# Antibody Fv variants against a Bacillales DUF2087 domain-containing protein

The target, a DUF2087 domain-containing protein from Bacillales: MTFIISDKEREQTLKNLFRKGPDGPLDVFPSKEKRKFIVAEHLANRFEIGKAYSEREVNEILKRAYPDYATIRRFFIDYGLMERSYDGRTYMKTERK

The starting Fv, numbered sequentially along each chain: VH: QVQLQESGPGLVKPSETLSLTCTVSGFSISNFFWHWVRQAPGKGLEWLGVINGEGRTTYNTPFTSRLTISVDTSKNQFSLKLSSVTAADTAVYYCARGLLITSDHWGQGTLVTVSS VL: EIVLTQSPDFQSVTPKEKVTITCRASQSVFMRLHWYQQKPDQSPKLLIKHANLLESGIPSRFSGSGSGTDFTLTINSLEAEDAATYYCQQTRGMPETFGQGTKLEIK

Here is the predicted structure of the unmutated complex.
């Protein structure tokens, strides 16, 4: 199943879940799969394309947004928003067009 | 541009060791991830394993006792050795470059036949 | 090990038609599913990564969709050069595995 997300749906989800603004913390991790993807896609924008990150570096960026940063990090990998090396040491943002 | 080329003997006797080398040009092997994939005649693709520039490897489970992948950064090459071969190991062997997990550049492949 | 089952195994197709190939995983791979094209006597070529991201240099008539266990590769207006075998690959579980392939031939 491909996520089809309207601009209105994305805007409303982000407004509801980032109540201190889009660059602020995530208030709660949503339960619906599509909303999880909207949140993860938004948080992936805090990473630079072409830059290699260690797991610690990824965690530091994500912990500013949400205490359970490991859950978000796993979503990045599972949803193809980031890639992780076979040895788990390197993360890179996936170019989504 | 990045090019990969497999080389090695095309015929290997049963119970011997299959040995191949992938020569990389246009890019340093010290970076990225380097895969071996094979394809038996008329069959699909089978992932064998991967190595990085530091020599860290991950092997497909059925091959862990027979497969060795190694890297020689001074020659910009990585290699495959598969011991105790049988006719079931007859295949086209490909080397490939992956950024982290997907393979974006492939060698042309080399057929290795296991036969008496 | 995660088994990928493609359908159909073989399809005879006419140029300009829309072609759909499916890949089903034995357990969820989320969006960690990739598509390769292999023309006769050539090495595989990456088409689509992470279920729906078109690789650079690949024509826009190719698209991918799906997540979890059910995935689709679509060729919107088939061209003669698209006659090839197509493979899905998952990278969620170790070892990474490929589907058995779908061969497209021109009628």

All structures here were predicted, and every binding outcome was computed from them rather than measured.

## Step 1: Heavy-chain I101→R

Heavy-chain I101→R was strongly disfavored by the calculation. In the starting design this CDR-H3 isoleucine lay against target Y86, whereas the arginine variant could not be placed reliably on the target. A long, charged side chain probably fitted poorly beside that ring.

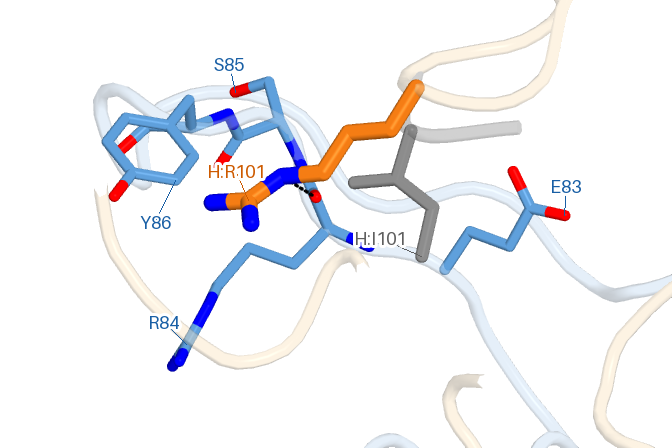
Heavy-chain I101→R is shown with the old side chain in gray, the new one in orange, and target E83, R84, S85 and Y86 in blue. These views use one predicted model apiece and draw its polar contacts as dashes; the discussion ignores those that don't recur across predictions.

## Step 2: Light-chain F30→W and L53→Y

With light-chain F30→W and L53→Y together, computed binding fell far below that of the start. F30 in CDR-L1 had rested on target D78, and L53 in CDR-L2 on target R96. The larger aromatics may have crowded these sites, but the model was too uncertain to show it, and neither swap could be blamed individually.

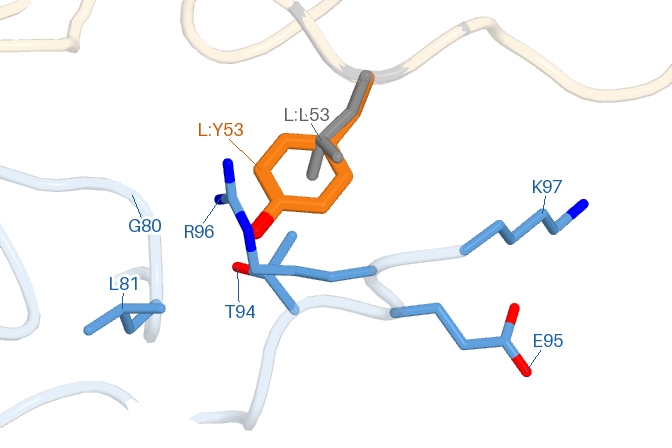
Light-chain L53→Y is overlaid on the earlier design's pose, near target T94, E95 and R96.

## Step 3: Heavy-chain F33→V and light-chain K49→G

Pairing heavy-chain F33→V with light-chain K49→G ranked worse than the start. The CDR-H1 phenylalanine had covered target S85, while the framework lysine only grazed target E83. Both swaps removed bulk and perhaps contact surface, although no dependable pose emerged and their effects could not be separated.

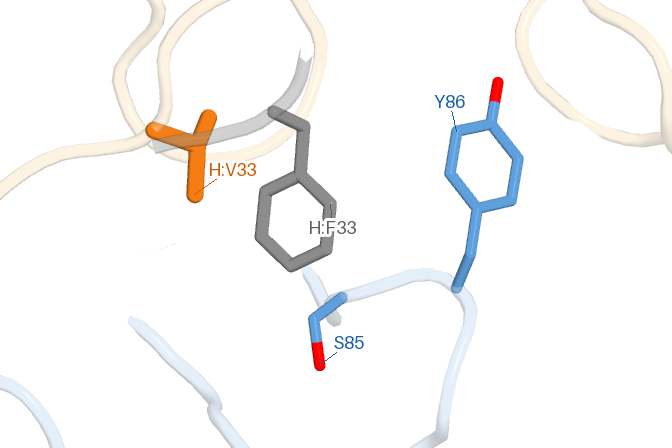
Heavy-chain F33→V appears beside target S85 and Y86.

## Step 4: Heavy-chain L100→D

Heavy-chain L100→D was predicted to weaken binding greatly. This CDR-H3 leucine had nestled among target E83, R84, S85, T90, Y91 and M92, a patch of strand and adjoining loop. The variant's placement was unresolved, but burying a carboxylate near target E83 would be expected to cost both desolvation and repulsion.

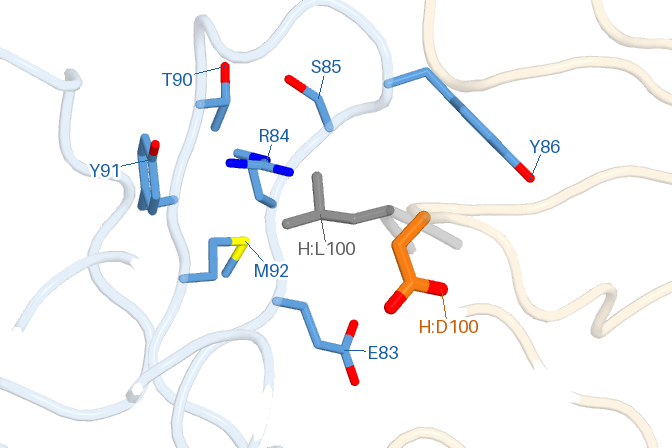
Heavy-chain L100→D is drawn with target E83 to Y86 and T90 to M92.

## Step 5: Heavy-chain L100→N

The neutral swap heavy-chain L100→N also ranked far below the start. The leucine's broad contact with the target strands again gave way to an uncertain complex. Since asparagine is uncharged, repulsion could not explain both results, and loss of hydrophobic packing seemed the likelier common cause.

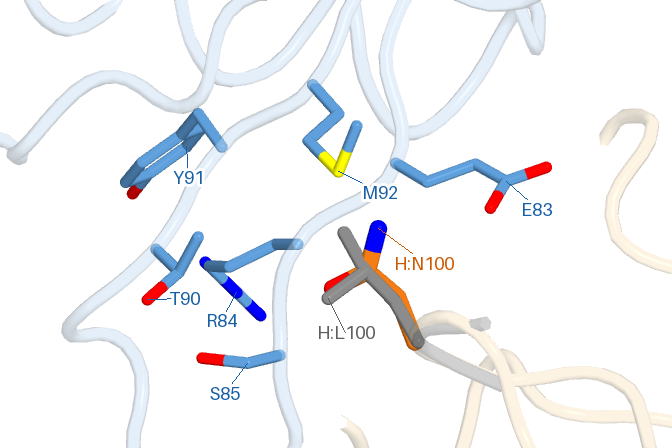
Target E83 to S85 and T90 to M92 surround heavy-chain L100→N.

## Step 6: Light-chain H50→Q

Light-chain H50→Q sent computed binding sharply down. The CDR-L2 histidine had touched target G80, E83 and T94 and hydrogen-bonded to that glutamate. Glutamine can also form hydrogen bonds, yet it yielded no convincing pose, suggesting that the flat ring's shape mattered too.

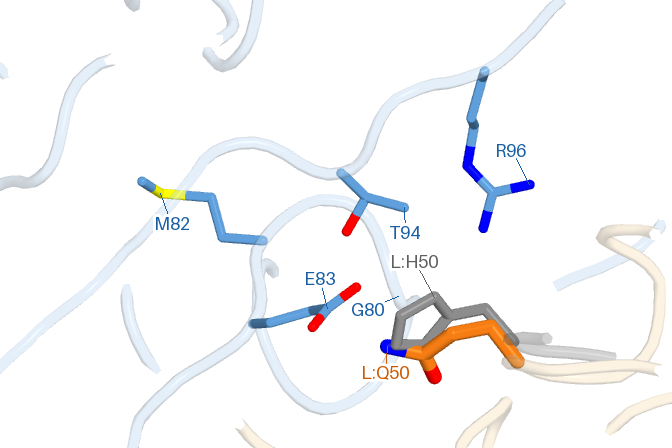
Light-chain H50→Q is shown among target G80, M82, E83, T94 and R96.

## Step 7: Heavy-chain L100→D and light-chain F30→Y

The combination of heavy-chain L100→D and light-chain F30→Y was predicted to be very harmful. The leucine had covered the target strands and the phenylalanine had met target D78, but their replacements could not be located with confidence. The aspartate alone had caused a large drop in step 4, so this said little about the tyrosine.

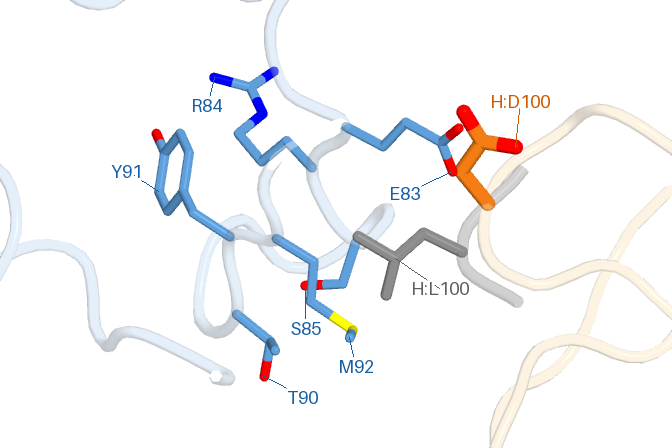
Heavy-chain L100→D is pictured with target E83, R84, S85, T90, Y91 and M92.

## Step 8: Light-chain R32→K

Light-chain R32→K ranked far worse than the start. The CDR-L1 arginine had leaned on target I77 and D78 in a helix, forming a salt bridge with D78 while lying near the like charge of target R84. Lysine kept the charge, which was evidently not sufficient, but without a trustworthy pose the cause stayed unclear.

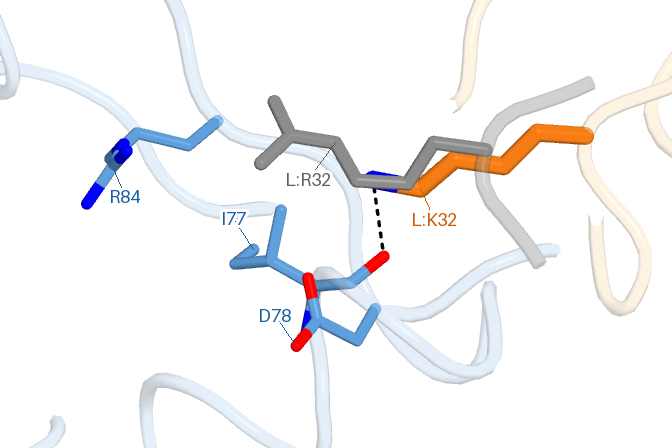
Light-chain R32→K appears with target I77, D78 and R84.

## Step 9: Light-chain R92→Y

Swapping light-chain R92→Y was predicted to weaken binding. This CDR-L3 arginine had also formed a salt bridge with target D78. Tyrosine cannot supply that charge pairing, a plausible reason for the drop, though its own contacts were uncertain.

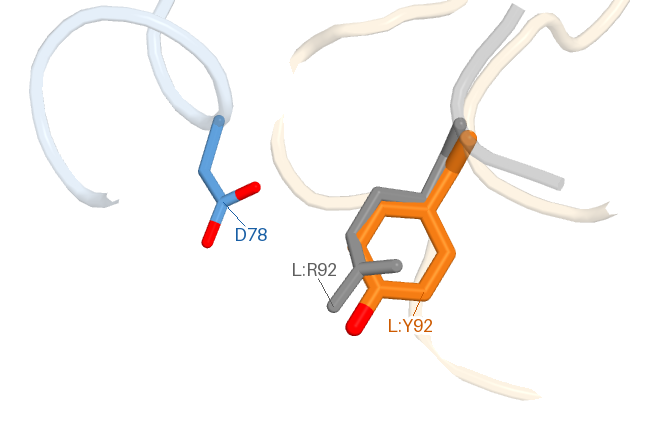
Light-chain R92→Y is drawn next to target D78.

## Step 10: Light-chain F30→G

Light-chain F30→G was heavily disfavored, leaving the start as the best design so far. Glycine removed the ring that had rested on target D78, and the prediction settled on no clear arrangement. Lost packing, a more flexible CDR-L1, or both could have been responsible.

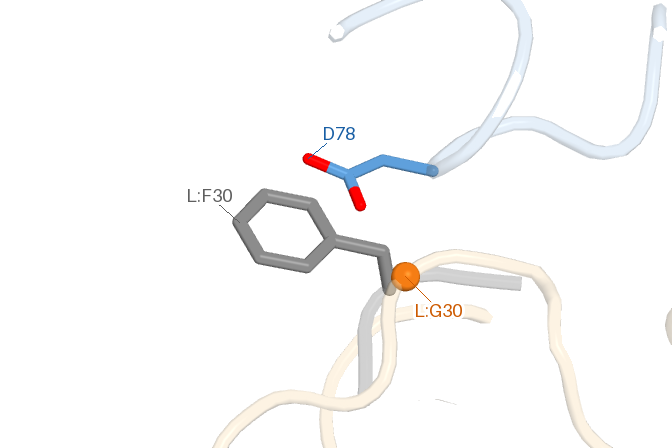
Light-chain F30→G is superimposed on the earlier design's pose beside target D78.

## Step 11: Light-chain E96→G

With light-chain E96→G, computed binding went up, and this variant became the best design so far. The CDR-L3 glutamate had hydrogen-bonded to target Y86, whereas glycine made no persistent contact. Light-chain H50 also lost its contact with target T94, and light-chain R92 its salt bridge with target D78. These losses did not explain the gain; perhaps holding a carboxylate in the interface had cost more than its hydrogen bond returned.

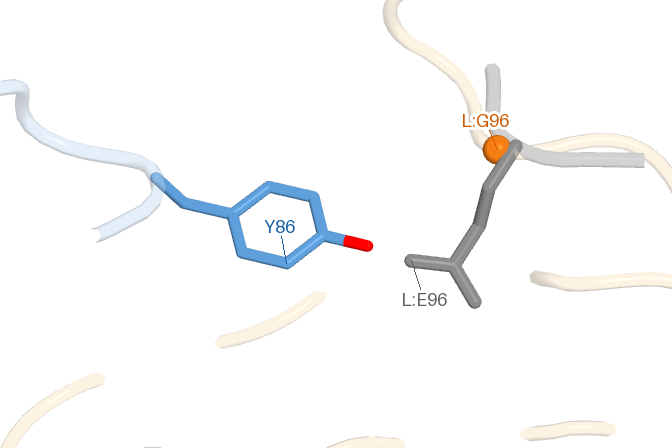
Light-chain E96→G is shown with target Y86.

## Step 12: Heavy-chain I101→R and light-chain G93→N

Adding heavy-chain I101→R and light-chain G93→N to the step 11 design lowered computed binding steeply. The isoleucine had contacted target Y86, while the CDR-L3 glycine had no stable partner, and the new complex was poorly defined. Step 1 made the arginine the main suspect, but the asparagine was never tested alone.

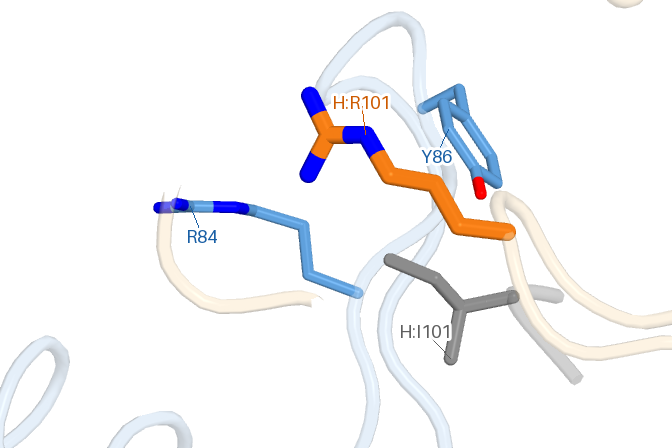
Heavy-chain I101→R is laid onto the earlier design's pose, with target R84 and Y86.

## Step 13: Light-chain M31→F

Light-chain M31→F ranked worse than the best design so far. Like methionine, phenylalanine at this CDR-L1 position lay against target Y79 and made a main-chain hydrogen bond with target D78. Light-chain H50 regained target T94, but light-chain F30 lost a contact it had by then with target Y79. The rigid ring may have disturbed its neighbor's fit on the helix.

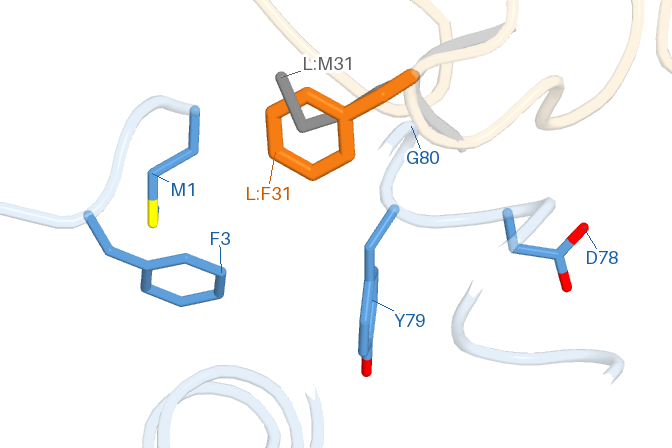
Light-chain M31→F is pictured among target M1, F3, D78, Y79 and G80.

## Step 14: Heavy-chain L100→F and light-chain M31→F

Together, heavy-chain L100→F and light-chain M31→F were strongly disfavored relative to the step 11 design. The leucine had sat on the target strands and the methionine on target Y79, and no reliable pose showed what replaced those contacts. The drop exceeded that of step 13, suggesting that the strand patch needed leucine's shape as well as its hydrophobicity.

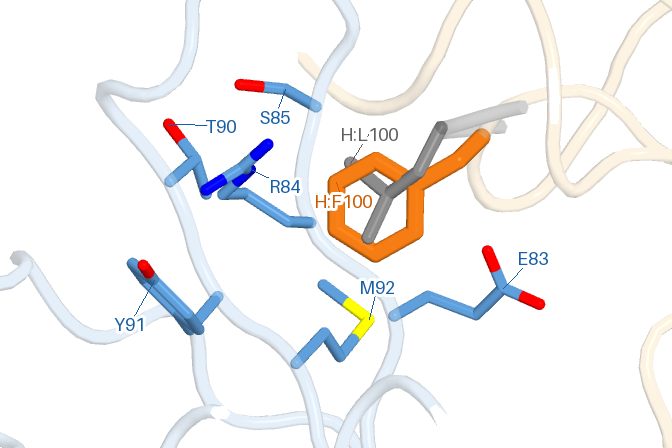
Heavy-chain L100→F appears with target E83 to S85 and T90 to M92.

## Step 15: Heavy-chain L99→K

Heavy-chain L99→K was predicted to strengthen binding and was carried forward with light-chain E96→G. Both the old and new CDR-H3 side chains lay against target M92, so the contacts offered no clear explanation. Lysine's aliphatic stem could preserve that packing, while its charge may have suited the acidic target residues E83 and E95.

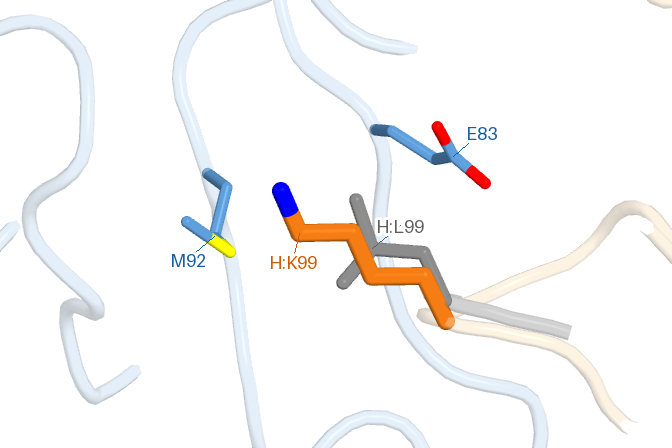
Heavy-chain L99→K is drawn with target E83 and M92.

## Step 16: Heavy-chain I101→T and light-chain R32→S

The double swap of heavy-chain I101→T and light-chain R32→S was favored over the step 15 design, and both were kept. The isoleucine had by then been making packing contacts and backbone hydrogen bonds with target E83 and Y86; threonine instead sat against target S85 and Y86. Serine made no lasting contact, giving up the arginine's hold on target I77 and D78 but also ending the close approach of like charges at target R84.

Elsewhere, heavy-chain F33 reached target T90, and light-chain M31 and H50 reached target G80 and T94, respectively. Heavy-chain H35 and V50 left target Y86, and heavy-chain R56 stopped packing against target D87. The smaller side chains may have let the Fv settle differently, but neither swap could be credited alone.

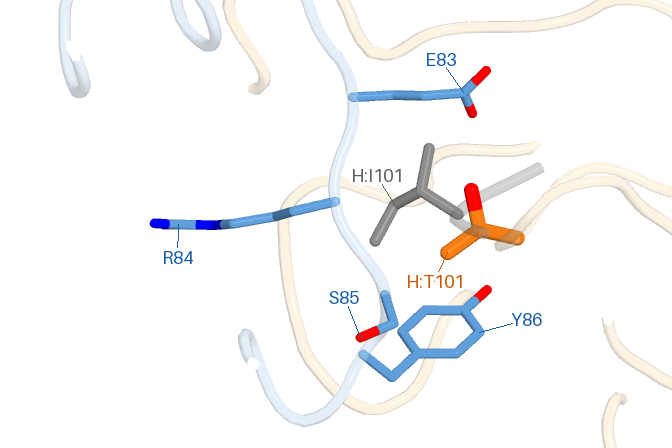
Heavy-chain I101→T is shown alongside target E83, R84, S85 and Y86.

## Step 17: Light-chain M31→R

Light-chain M31→R was predicted to be very harmful to the step 16 design. Methionine had fitted among target M1, Y79 and G80, whereas arginine kept only Y79, and light-chain H50 lost a backbone hydrogen bond with target R96. This largely nonpolar site probably accommodated a charged group poorly.

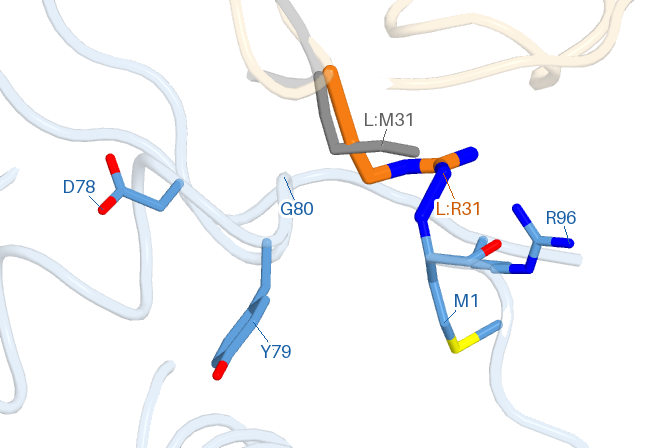
Light-chain M31→R appears among target M1, D78, Y79, G80 and R96.

## Step 18: Light-chain T91→W

Light-chain T91→W ranked far worse than the best design so far. Both residues at this CDR-L3 position touched target Y86, but the surroundings shifted. Heavy-chain F33, V50 and R56 gained contacts with that tyrosine, while heavy-chain W47 lost it, and heavy-chain F33 and T101 lost target T90 and S85, respectively. The bulky indole probably displaced the target loop from a better seat.

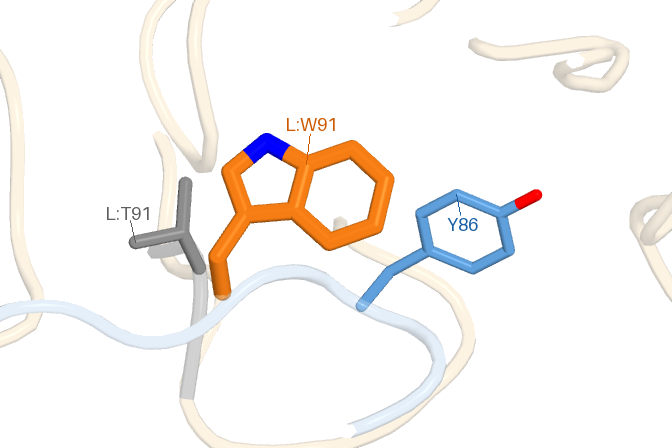
Light-chain T91→W is drawn beside target Y86.

## The overall best design

The step 16 design finished on top, ranking far better than the start. It carried heavy-chain L99→K and I101→T with light-chain R32→S and E96→G.

Its sequence: VH: QVQLQESGPGLVKPSETLSLTCTVSGFSISNFFWHWVRQAPGKGLEWLGVINGEGRTTYNTPFTSRLTISVDTSKNQFSLKLSSVTAADTAVYYCARGKLTTSDHWGQGTLVTVSS VL: EIVLTQSPDFQSVTPKEKVTITCRASQSVFMSLHWYQQKPDQSPKLLIKHANLLESGIPSRFSGSGSGTDFTLTINSLEAEDAATYYCQQTRGMPGTFGQGTKLEIK

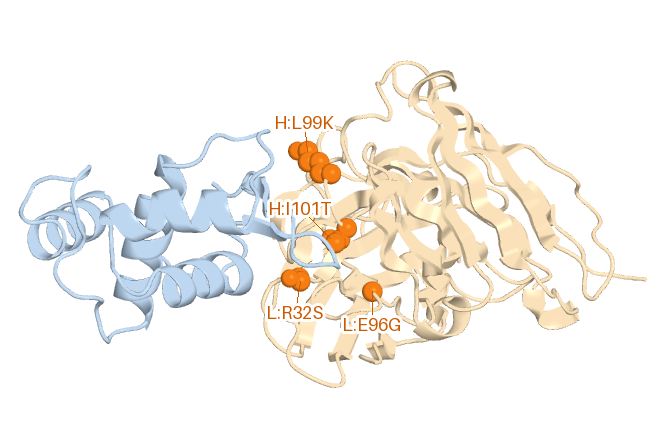
The whole final complex is shown with the target in pale blue, the binder in pale orange, and side chains that differ from the start as orange spheres.

## What the predictions favored for this target

On the target strands, the predictions favored leucine at heavy-chain 100, with lysine at heavy-chain 99 and histidine at light-chain 50. In the final model, heavy-chain K99 and light-chain K49 both formed salt bridges with target E95.

Around target Y86, they favored small side chains: threonine at light-chain 91, glycine at light-chain 96, and threonine at heavy-chain 101, the last tested only together with serine at light-chain 32. Heavy-chain F33 provided an aromatic surface for neighboring target S85 and T90.

At the target helix, the calculation preferred light-chain F30 against D78, flexible nonpolar light-chain M31 against Y79, and positively charged light-chain R92, whose salt bridge with target D78 was present again in the final model.

The changes predicted to weaken binding, and so best avoided, were small polar residues and probably phenylalanine at heavy-chain 100, and arginine at heavy-chain 101. On the light chain they were glycine at 30, arginine or phenylalanine at 31, lysine at 32, glutamine at 50, tryptophan at 91 and tyrosine at 92.